# Tuning a minibinder against OmpA, one residue at a time

The target is the cell envelope biogenesis protein OmpA from Rhodobacterales, possibly a single domain of it.

Target sequence: MDDGAEGYMSPHLTPEGLPVCRQGPTCGTLNTDQFFGTDQHRIDARGRARLLNFFRSSEATVFSIAGHTDARASDAYNLRLSQRRANAVAAIVREAGKQVSQSVGYGERKPRATNNTAEGMSQNRRVEIICVR

Starting binder: PSLLQQYFDVFDAFMDAFDEGGDLRALLEKLIREYSGKAREMVKEMLAAYNLLKDDPKALEDAIVEIYVRQIQ

Predicted complex (target, then binder):
């Protein structure tokens, strides 16, 4: 019954519940556990197809991609992994015929939840997709 | 490649050599010759950090990370 949290991609909604594309707000969040292998930055064919569908169906034409990790590995390691993951997603944006304004991995430096619980760490293992225009 | 990609490539190359115990000074001098503009300036900052901190690997690593993070924030 909880399969909605795994292997899917969902837009990040405003407080009013609208899946809108604007500068700054996240318009989608990708759980990295469902799109990447442990310590890997390659996206398999199923993940690629899902992301292409998301980007092609979006009204946005320009995206910014931000990669994030939990805090279990070193800062330097997590910066490198998150950047590679952000770049992999950005490549799919371009394959979809859309533009990338920026693709940045922040490692563990911008947590959205505590790194002191398994649940919080899971929320931090993400790629944020920002609809720029 | 974009400037952000150049910053990352420099950082990534340094961390590879750092992790493998390679010759960090030789790498940094090579990178200064390979890059120009703002990416070269980042390499120069990294070389200065190396000259100051080469005897403290943890402090050196932390400084390199902060130099890179300033470029991407």
């Amino acid at each position: 019954m909880d399969d909605g949290a795994e292997g899917y991609m969902s837009p990040h909604l405003t407080p009013e519940g609208l899946p809108v594309c604007r500068q700054g707000p996240t318009c989608g969040t990708l759980n990295t556990d469902q799109f990447f292998g442990t310590d890997q930055h390659r996206i398999d064919a199923r993940g690629r197809a899902r992301l292409l569908n998301f980007f092609r169906s979006s009204e946005a034409t320009v995206f910014s991609i931000a990669g994030h990790t939990d805090a279990r590995a070193s800062d330097a390691y997590n910066l490198r992994l998150s950047q590679r993951r952000a770049n992999a997603v950005a490549a799919i944006v371009r394959e979809a015929g859309k533009q990338v304004s920026q693709s940045v991995g922040y490692g563990e430096r911008k947590p959205r939840a505590t790194n002191n619980t398994a649940e919080g760490m899971s929320q931090n293992r993400r790629v944020e997709i920002i609809c720029v225009r | 490649p974009s400037l952000l990609q150049q910053y990352f490539d420099v950082f990534d190359a340094f961390m590879d050599a750092f992790d493998e115990g390679g010759d960090l000074r030789a790498l940094l001098e090579k990178l200064i010759r390979e890059y120009s503009g703002k990416a070269r300036e980042m390499v120069k900052e990294m070389l200065a950090a190396y000259n100051l901190l080469k005897d403290d690997p943890k402090a050196l690593e932390d400084a390199i990370v902060e130099i890179y993070v300033r470029q991407i924030q």

All structures and binding outcomes here are computational predictions, and none has been measured.

## 1. F11W

Phe11, in helix 1 of the binder, rests against the target's Ala76, Leu79 and Arg80. Changing it to tryptophan keeps the side chain aromatic and enlarges it.

The variant is predicted to bind far worse than the starting design, which remains the baseline. No reliable bound pose emerges, so there are no new contacts to inspect. The double ring may be too bulky for the space.

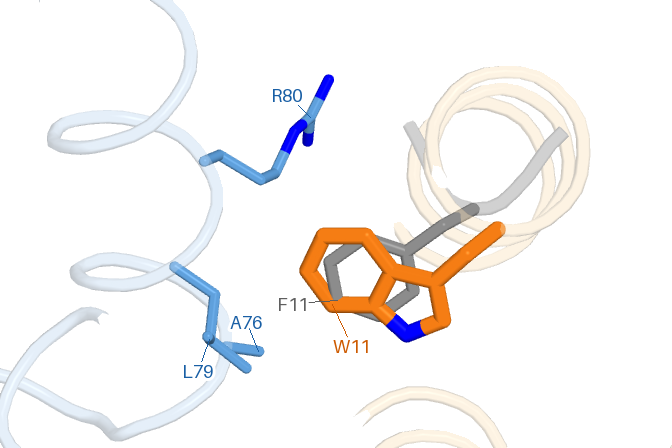
F11W beside target Ala76, Leu79 and Arg80, with the old side chain in gray, the new one in orange and target residues in blue. Only one of the repeated predictions is pictured each time, with dashes for its possible hydrogen bonds; the text follows the consensus of the predictions, so the two can differ.

## 2. D9N

The binder's Asp9, also in helix 1, makes no consistent contact with the target. Asparagine preserves its shape while removing its negative charge.

Predicted binding is essentially unchanged, and the baseline stays. Asn9 does not engage the target either, which suggests that this charge matters little to the interface.

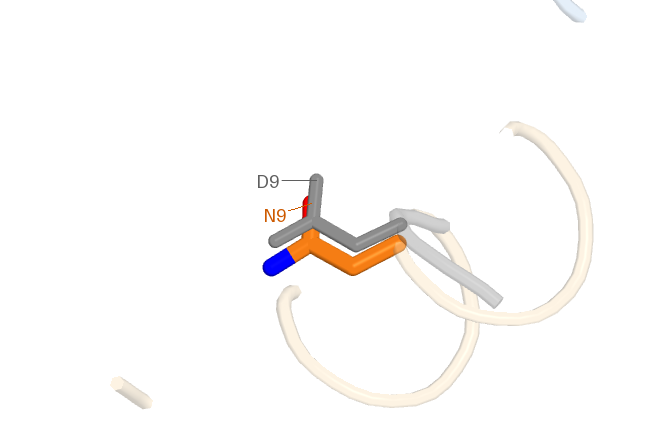
D9N, with no target residue near enough to be drawn.

## 3. D12P

Asp12 in binder helix 1 forms salt bridges with target Arg80 and Arg84, along with a backbone hydrogen bond to Arg80. Here it becomes proline.

This variant is predicted to bind far worse and is dropped. It cannot be placed on the target with confidence. Proline has no charge to offer the arginines and no amide hydrogen to sustain the middle of a helix, and either lack could contribute.

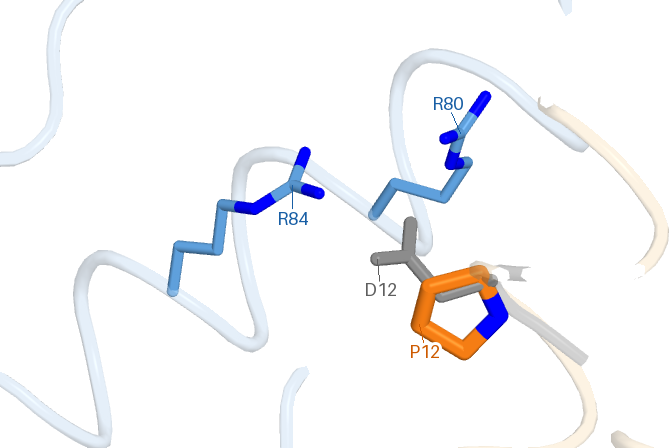
D12P, with the variant laid onto the earlier design's pose beside target Arg80 and Arg84.

## 4. D16E

One turn along helix 1, the binder's Asp16 also forms a salt bridge with target Arg80. Glutamate carries the same charge on a side chain one carbon longer.

The prediction is for about the same binding, so Asp16 stays. Glu16 only grazes Arg80, which suggests that this particular salt bridge contributes little.

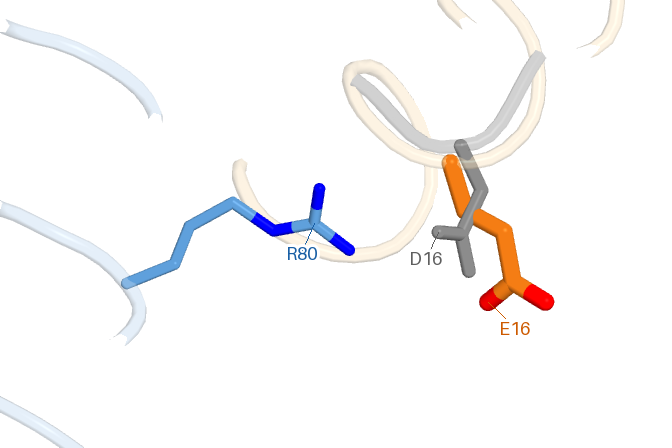
D16E next to target Arg80.

## 5. F11Y

This change adds a hydroxyl to the binder's Phe11, the ring that lies against target Ala76, Leu79 and Arg80.

With tyrosine, the design is predicted to bind far worse, and Phe11 is retained. Tyr11 still meets Leu79 and Arg80, and it hydrogen bonds to the backbone of Ala76. That bond may not repay the cost of stripping water from the hydroxyl and fitting it into a snug site. As with tryptophan, anything added to the ring appears unwelcome.

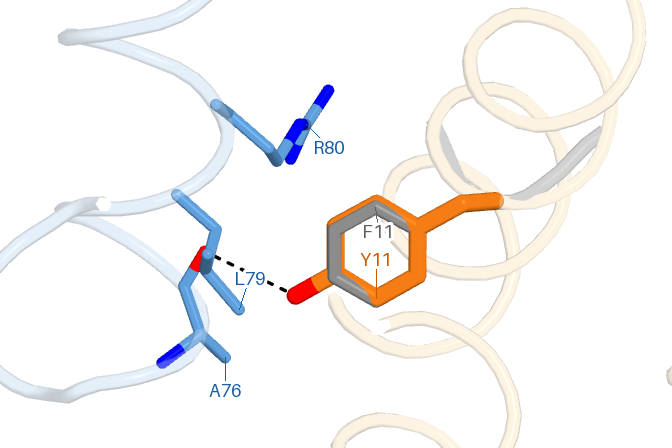
F11Y among target Ala76, Leu79 and Arg80.

## 6. D19N

Asp19, toward the end of binder helix 1, is another salt-bridge partner of target Arg80. The change replaces it with neutral asparagine.

The variant is predicted to bind better and becomes the baseline. Asn19 makes only slight contact with Arg80, so the contacts alone do not explain the gain. One possibility is that the binder's Asp12 and Asp16 already satisfy that arginine, and removing a nearby acid eases repulsion along the helix.

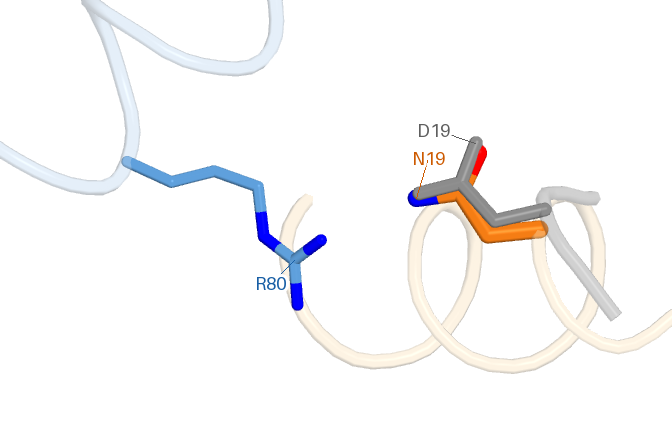
D19N alongside target Arg80.

## 7. F8L

Phe8 in binder helix 1 lies against target Arg80 and Gln83. On the baseline carrying D19N, it becomes leucine, which is hydrophobic but smaller and not aromatic.

Predicted binding is far worse, and the change is discarded. No trustworthy pose is found. A flat ring can cover the long side chains of arginine and glutamine, and branched leucine probably cannot supply the same surface.

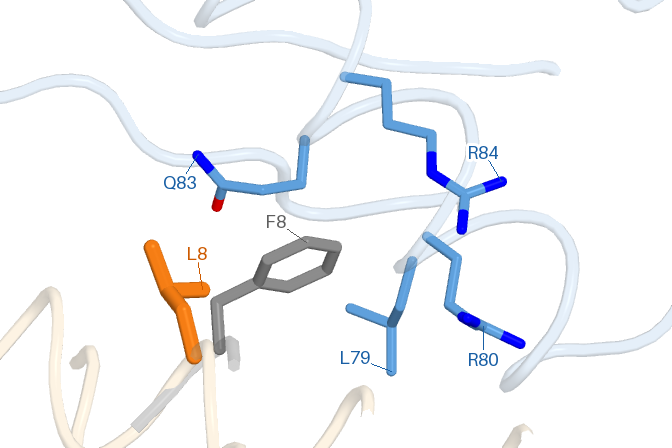
F8L with target Leu79, Arg80, Gln83 and Arg84.

## 8. L4P

Leu4, near the beginning of binder helix 1, touches target Gln102. It is changed to proline, whose ring restricts the backbone.

This design is predicted to bind better, so the baseline now carries both L4P and D19N. Pro4 has no persistent contact with the target, leaving the gain unexplained by contacts. Proline is generally much easier to accommodate in a helix's first turn than in its middle, and it may help define where this helix starts.

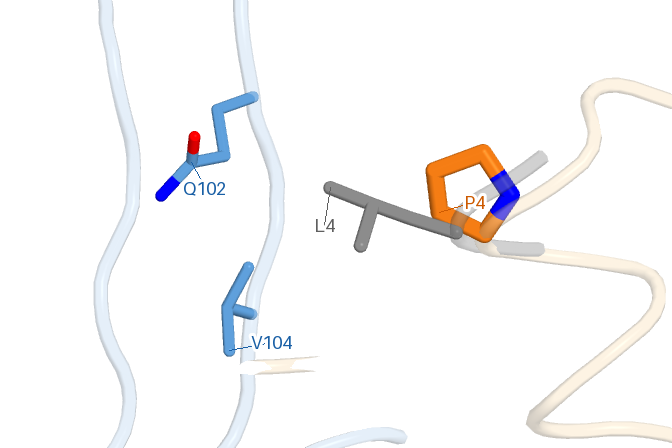
L4P near target Gln102 and Val104.

## 9. F8L

Leucine again replaces the binder's Phe8, this time with Pro4 a turn away. In this baseline the ring still sits against target Arg80 and Gln83.

The variant is predicted to bind far worse, and Phe8 stays. Now there is a pose to examine: Leu8 reaches Gln83 but not Arg80, and the binder's Phe11 loses its contact with target Leu79. The ring at position 8 may therefore help seat its neighbor as well as cover Arg80.

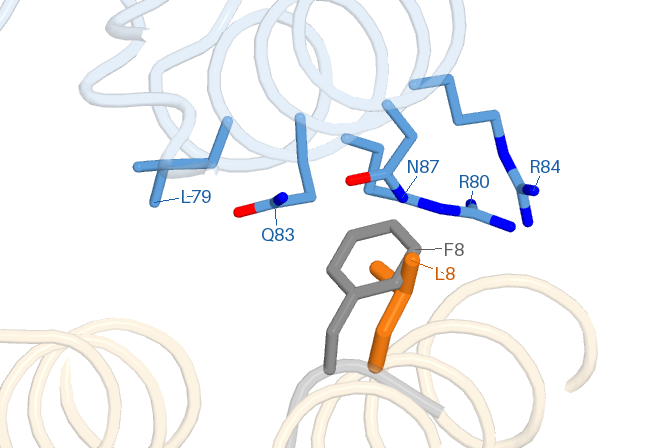
F8L with target Leu79, Arg80, Gln83, Arg84 and Asn87.

## 10. A59K

Ala59 lies in binder helix 4 and has no regular partner on the target. Lysine introduces a long, positively charged side chain.

The design is predicted to bind about as well as the baseline, which keeps Ala59. Lys59 finds no partner either, so its added length and charge probably sit in solvent.

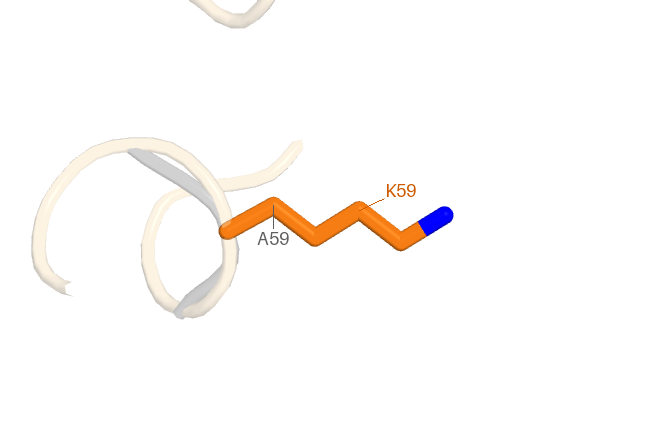
A59K, with no target residue close enough to appear.

## 11. F8A

The binder's Phe8, in contact with target Arg80 and Gln83, is cut back to alanine, leaving only a methyl group.

Binding is predicted to be far worse, and the baseline holds. Ala8 keeps a contact with Gln83 but loses Arg80, as leucine does. This supports the idea that covering Arg80 is an important part of the ring's job.

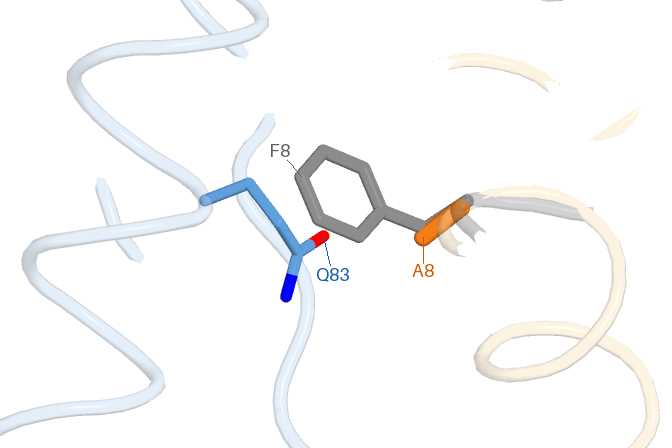
F8A beside target Gln83, with the old binder laid onto the new pose.

## 12. Q5A

Gln5 in binder helix 1 hydrogen bonds to target Asn87 in the starting design, but only brushes it in the current baseline. Alanine removes its amide group.

There is no appreciable shift in predicted binding, and Gln5 is kept. Ala5 makes no lasting contact with the target, so the light touch on Asn87 seems dispensable.

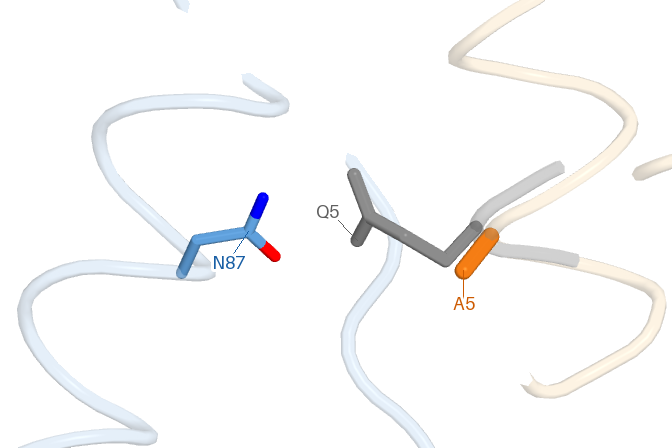
Q5A near target Asn87.

## 13. Y68F

Tyr68 in binder helix 4 makes only marginal contact with target Leu79 and Gln83. Phenylalanine retains the ring and removes the hydroxyl.

The variant is predicted to bind far worse and is set aside. Phe68 has no consistent contact with the target, but losing such faint contacts hardly explains so large an effect. The hydroxyl might support the binder's own structure or suit the polar surroundings of Gln83. A residue with little visible contact can still matter.

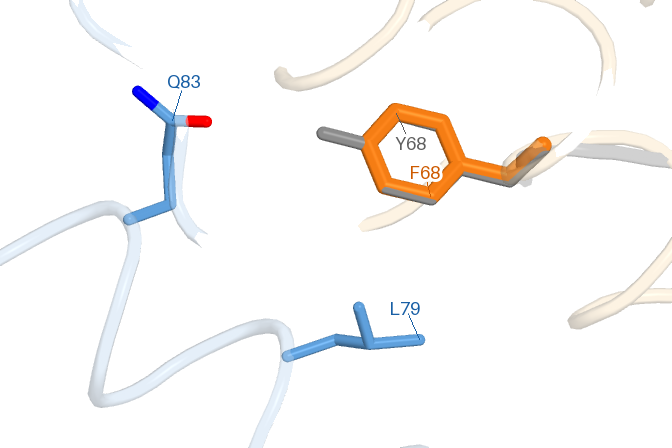
Y68F with target Leu79 and Gln83.

## 14. E61Q

Glu61, also in binder helix 4, lightly touches target Ser74 and Ala76. Glutamine is similar in size but uncharged.

This variant is predicted to bind worse, so Glu61 remains. Gln61 skims Ala76 and no longer reaches Ser74. Elsewhere, binder Gln5 regains its hydrogen bond to target Asn87, while binder Asp12 loses its backbone hydrogen bond to target Arg80. These differences in another helix suggest that the binder settles into a somewhat less favorable position.

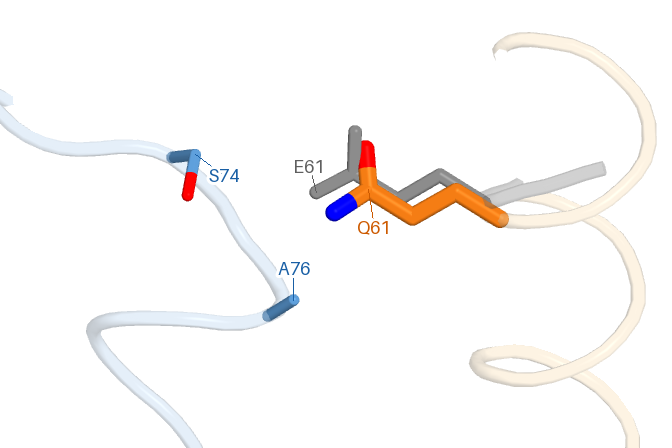
E61Q beside target Ser74 and Ala76.

## 15. D12E

The binder's Asp12 pairs with the charges of target Arg80 and Arg84 and has a backbone hydrogen bond to Arg80. Glutamate extends the acid by one carbon.

The design is predicted to bind far worse, and the change is not carried forward. Glu12 keeps the salt bridges and lies against Arg80, and binder Phe8 gains contact with Arg84, but the backbone hydrogen bond is gone. Taken with the proline result, this suggests that the site needs aspartate's short reach as well as its charge.

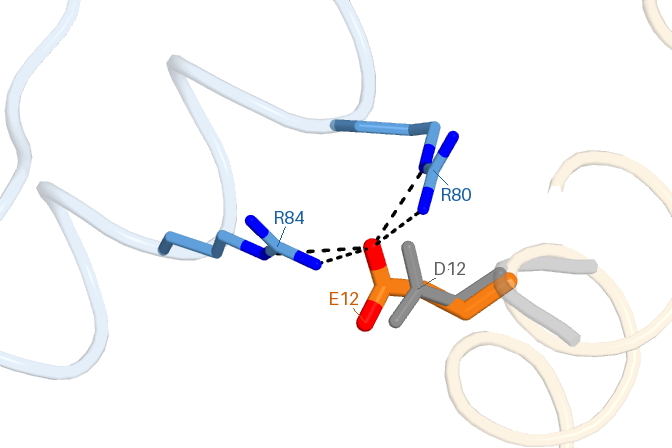
D12E with target Arg80 and Arg84.

## 16. F11W

Tryptophan replaces the binder's Phe11 again, now on the baseline with L4P and D19N. The original ring contacts target Ala76, Leu79 and Arg80.

The prediction is for far worse binding, and Phe11 stays. Trp11 touches the same target residues, but binder Asp12 loses its backbone hydrogen bond to Arg80 and binder Met15 loses contact with Ala76. The larger ring probably makes room for itself at its neighbors' expense.

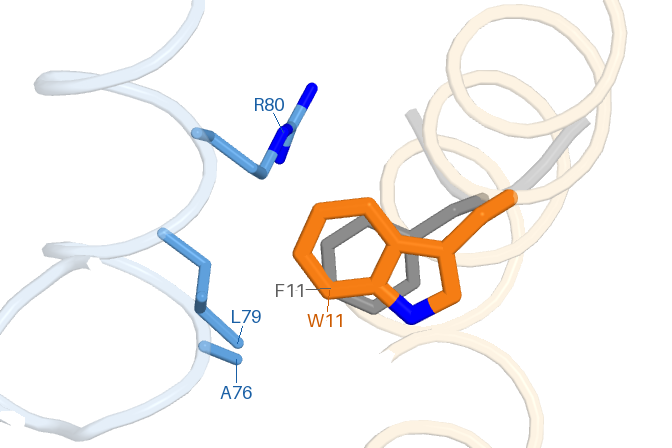
F11W against target Ala76, Leu79 and Arg80.

## 17. F8M

The binder's Phe8, resting on target Arg80 and Gln83, becomes methionine, a long and flexible hydrophobic residue.

This variant is predicted to bind far worse, leaving the baseline as it is. Met8 contacts Gln83 but not Arg80, and binder Asp12 loses its backbone hydrogen bond to that arginine. Like leucine and alanine, methionine seems unable to stand in for a broad aromatic face.

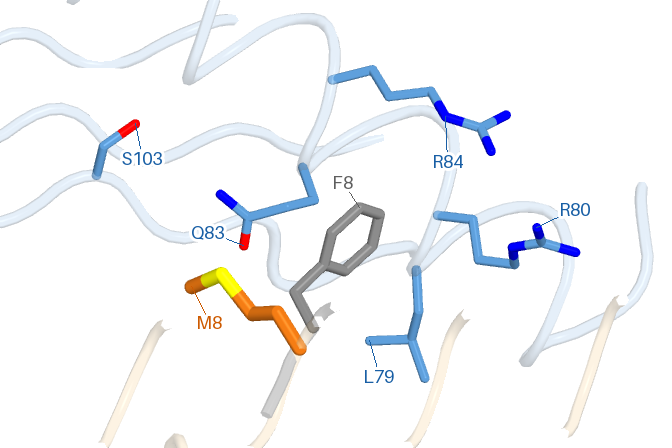
F8M with target Leu79, Arg80, Gln83, Arg84 and Ser103.

## The resulting design and what the target wants

The best design carries L4P and D19N. It has a confidently modelled interface and is predicted to bind far better than the starting binder.

Final binder: PSLPQQYFDVFDAFMDAFNEGGDLRALLEKLIREYSGKAREMVKEMLAAYNLLKDDPKALEDAIVEIYVRQIQ

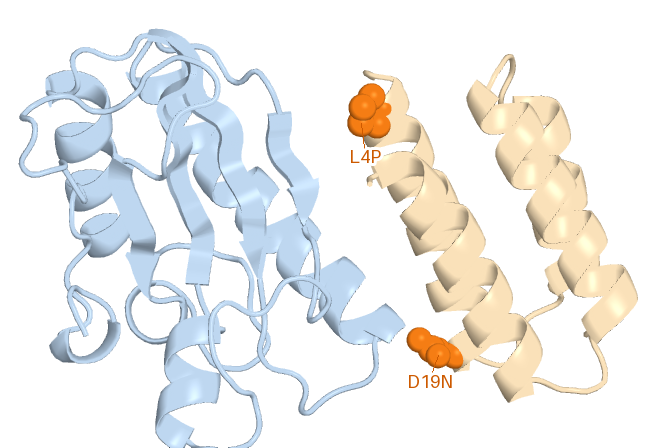
The whole final complex, with the target in pale blue, the binder in pale orange and the side chains that differ from the start as orange spheres.

The predictions favor a binder whose helix 1 fits closely around target Arg80. Binder Phe8 covers Arg80 and Gln83, Phe11 sits against Ala76, Leu79 and Arg80, and Asp12 bridges Arg80 and Arg84. Among the residues tried, position 8 needs its aromatic ring, position 11 a plain phenyl ring, and position 12 a short acid. Binder Met15 adds contact with target Ala76 and Arg80, while position 16 accepts either acid.

In helix 4, the predictions favor keeping Tyr68 and, less strongly, Glu61, despite their light contacts. The binder's Val65 meets target Ala76, its Val69 meets target Leu79 and Arg109, and its Ile72 meets target Val104. Binder Glu66 forms a salt bridge with target Arg109 while lying near the like charge of target Asp75. Positions 15, 65, 66, 69 and 72 are never varied, so their ideal side chains remain unknown.

The predicted gains come from the margins of the interface, with proline at binder position 4 and neutral asparagine at 19, while positions 5, 9 and 59 tolerate the changes tried. At the center, the predictions argue against replacing Phe8 with a nonaromatic residue, enlarging Phe11, or putting proline or a longer acid in place of Asp12, however conservative some of those changes look.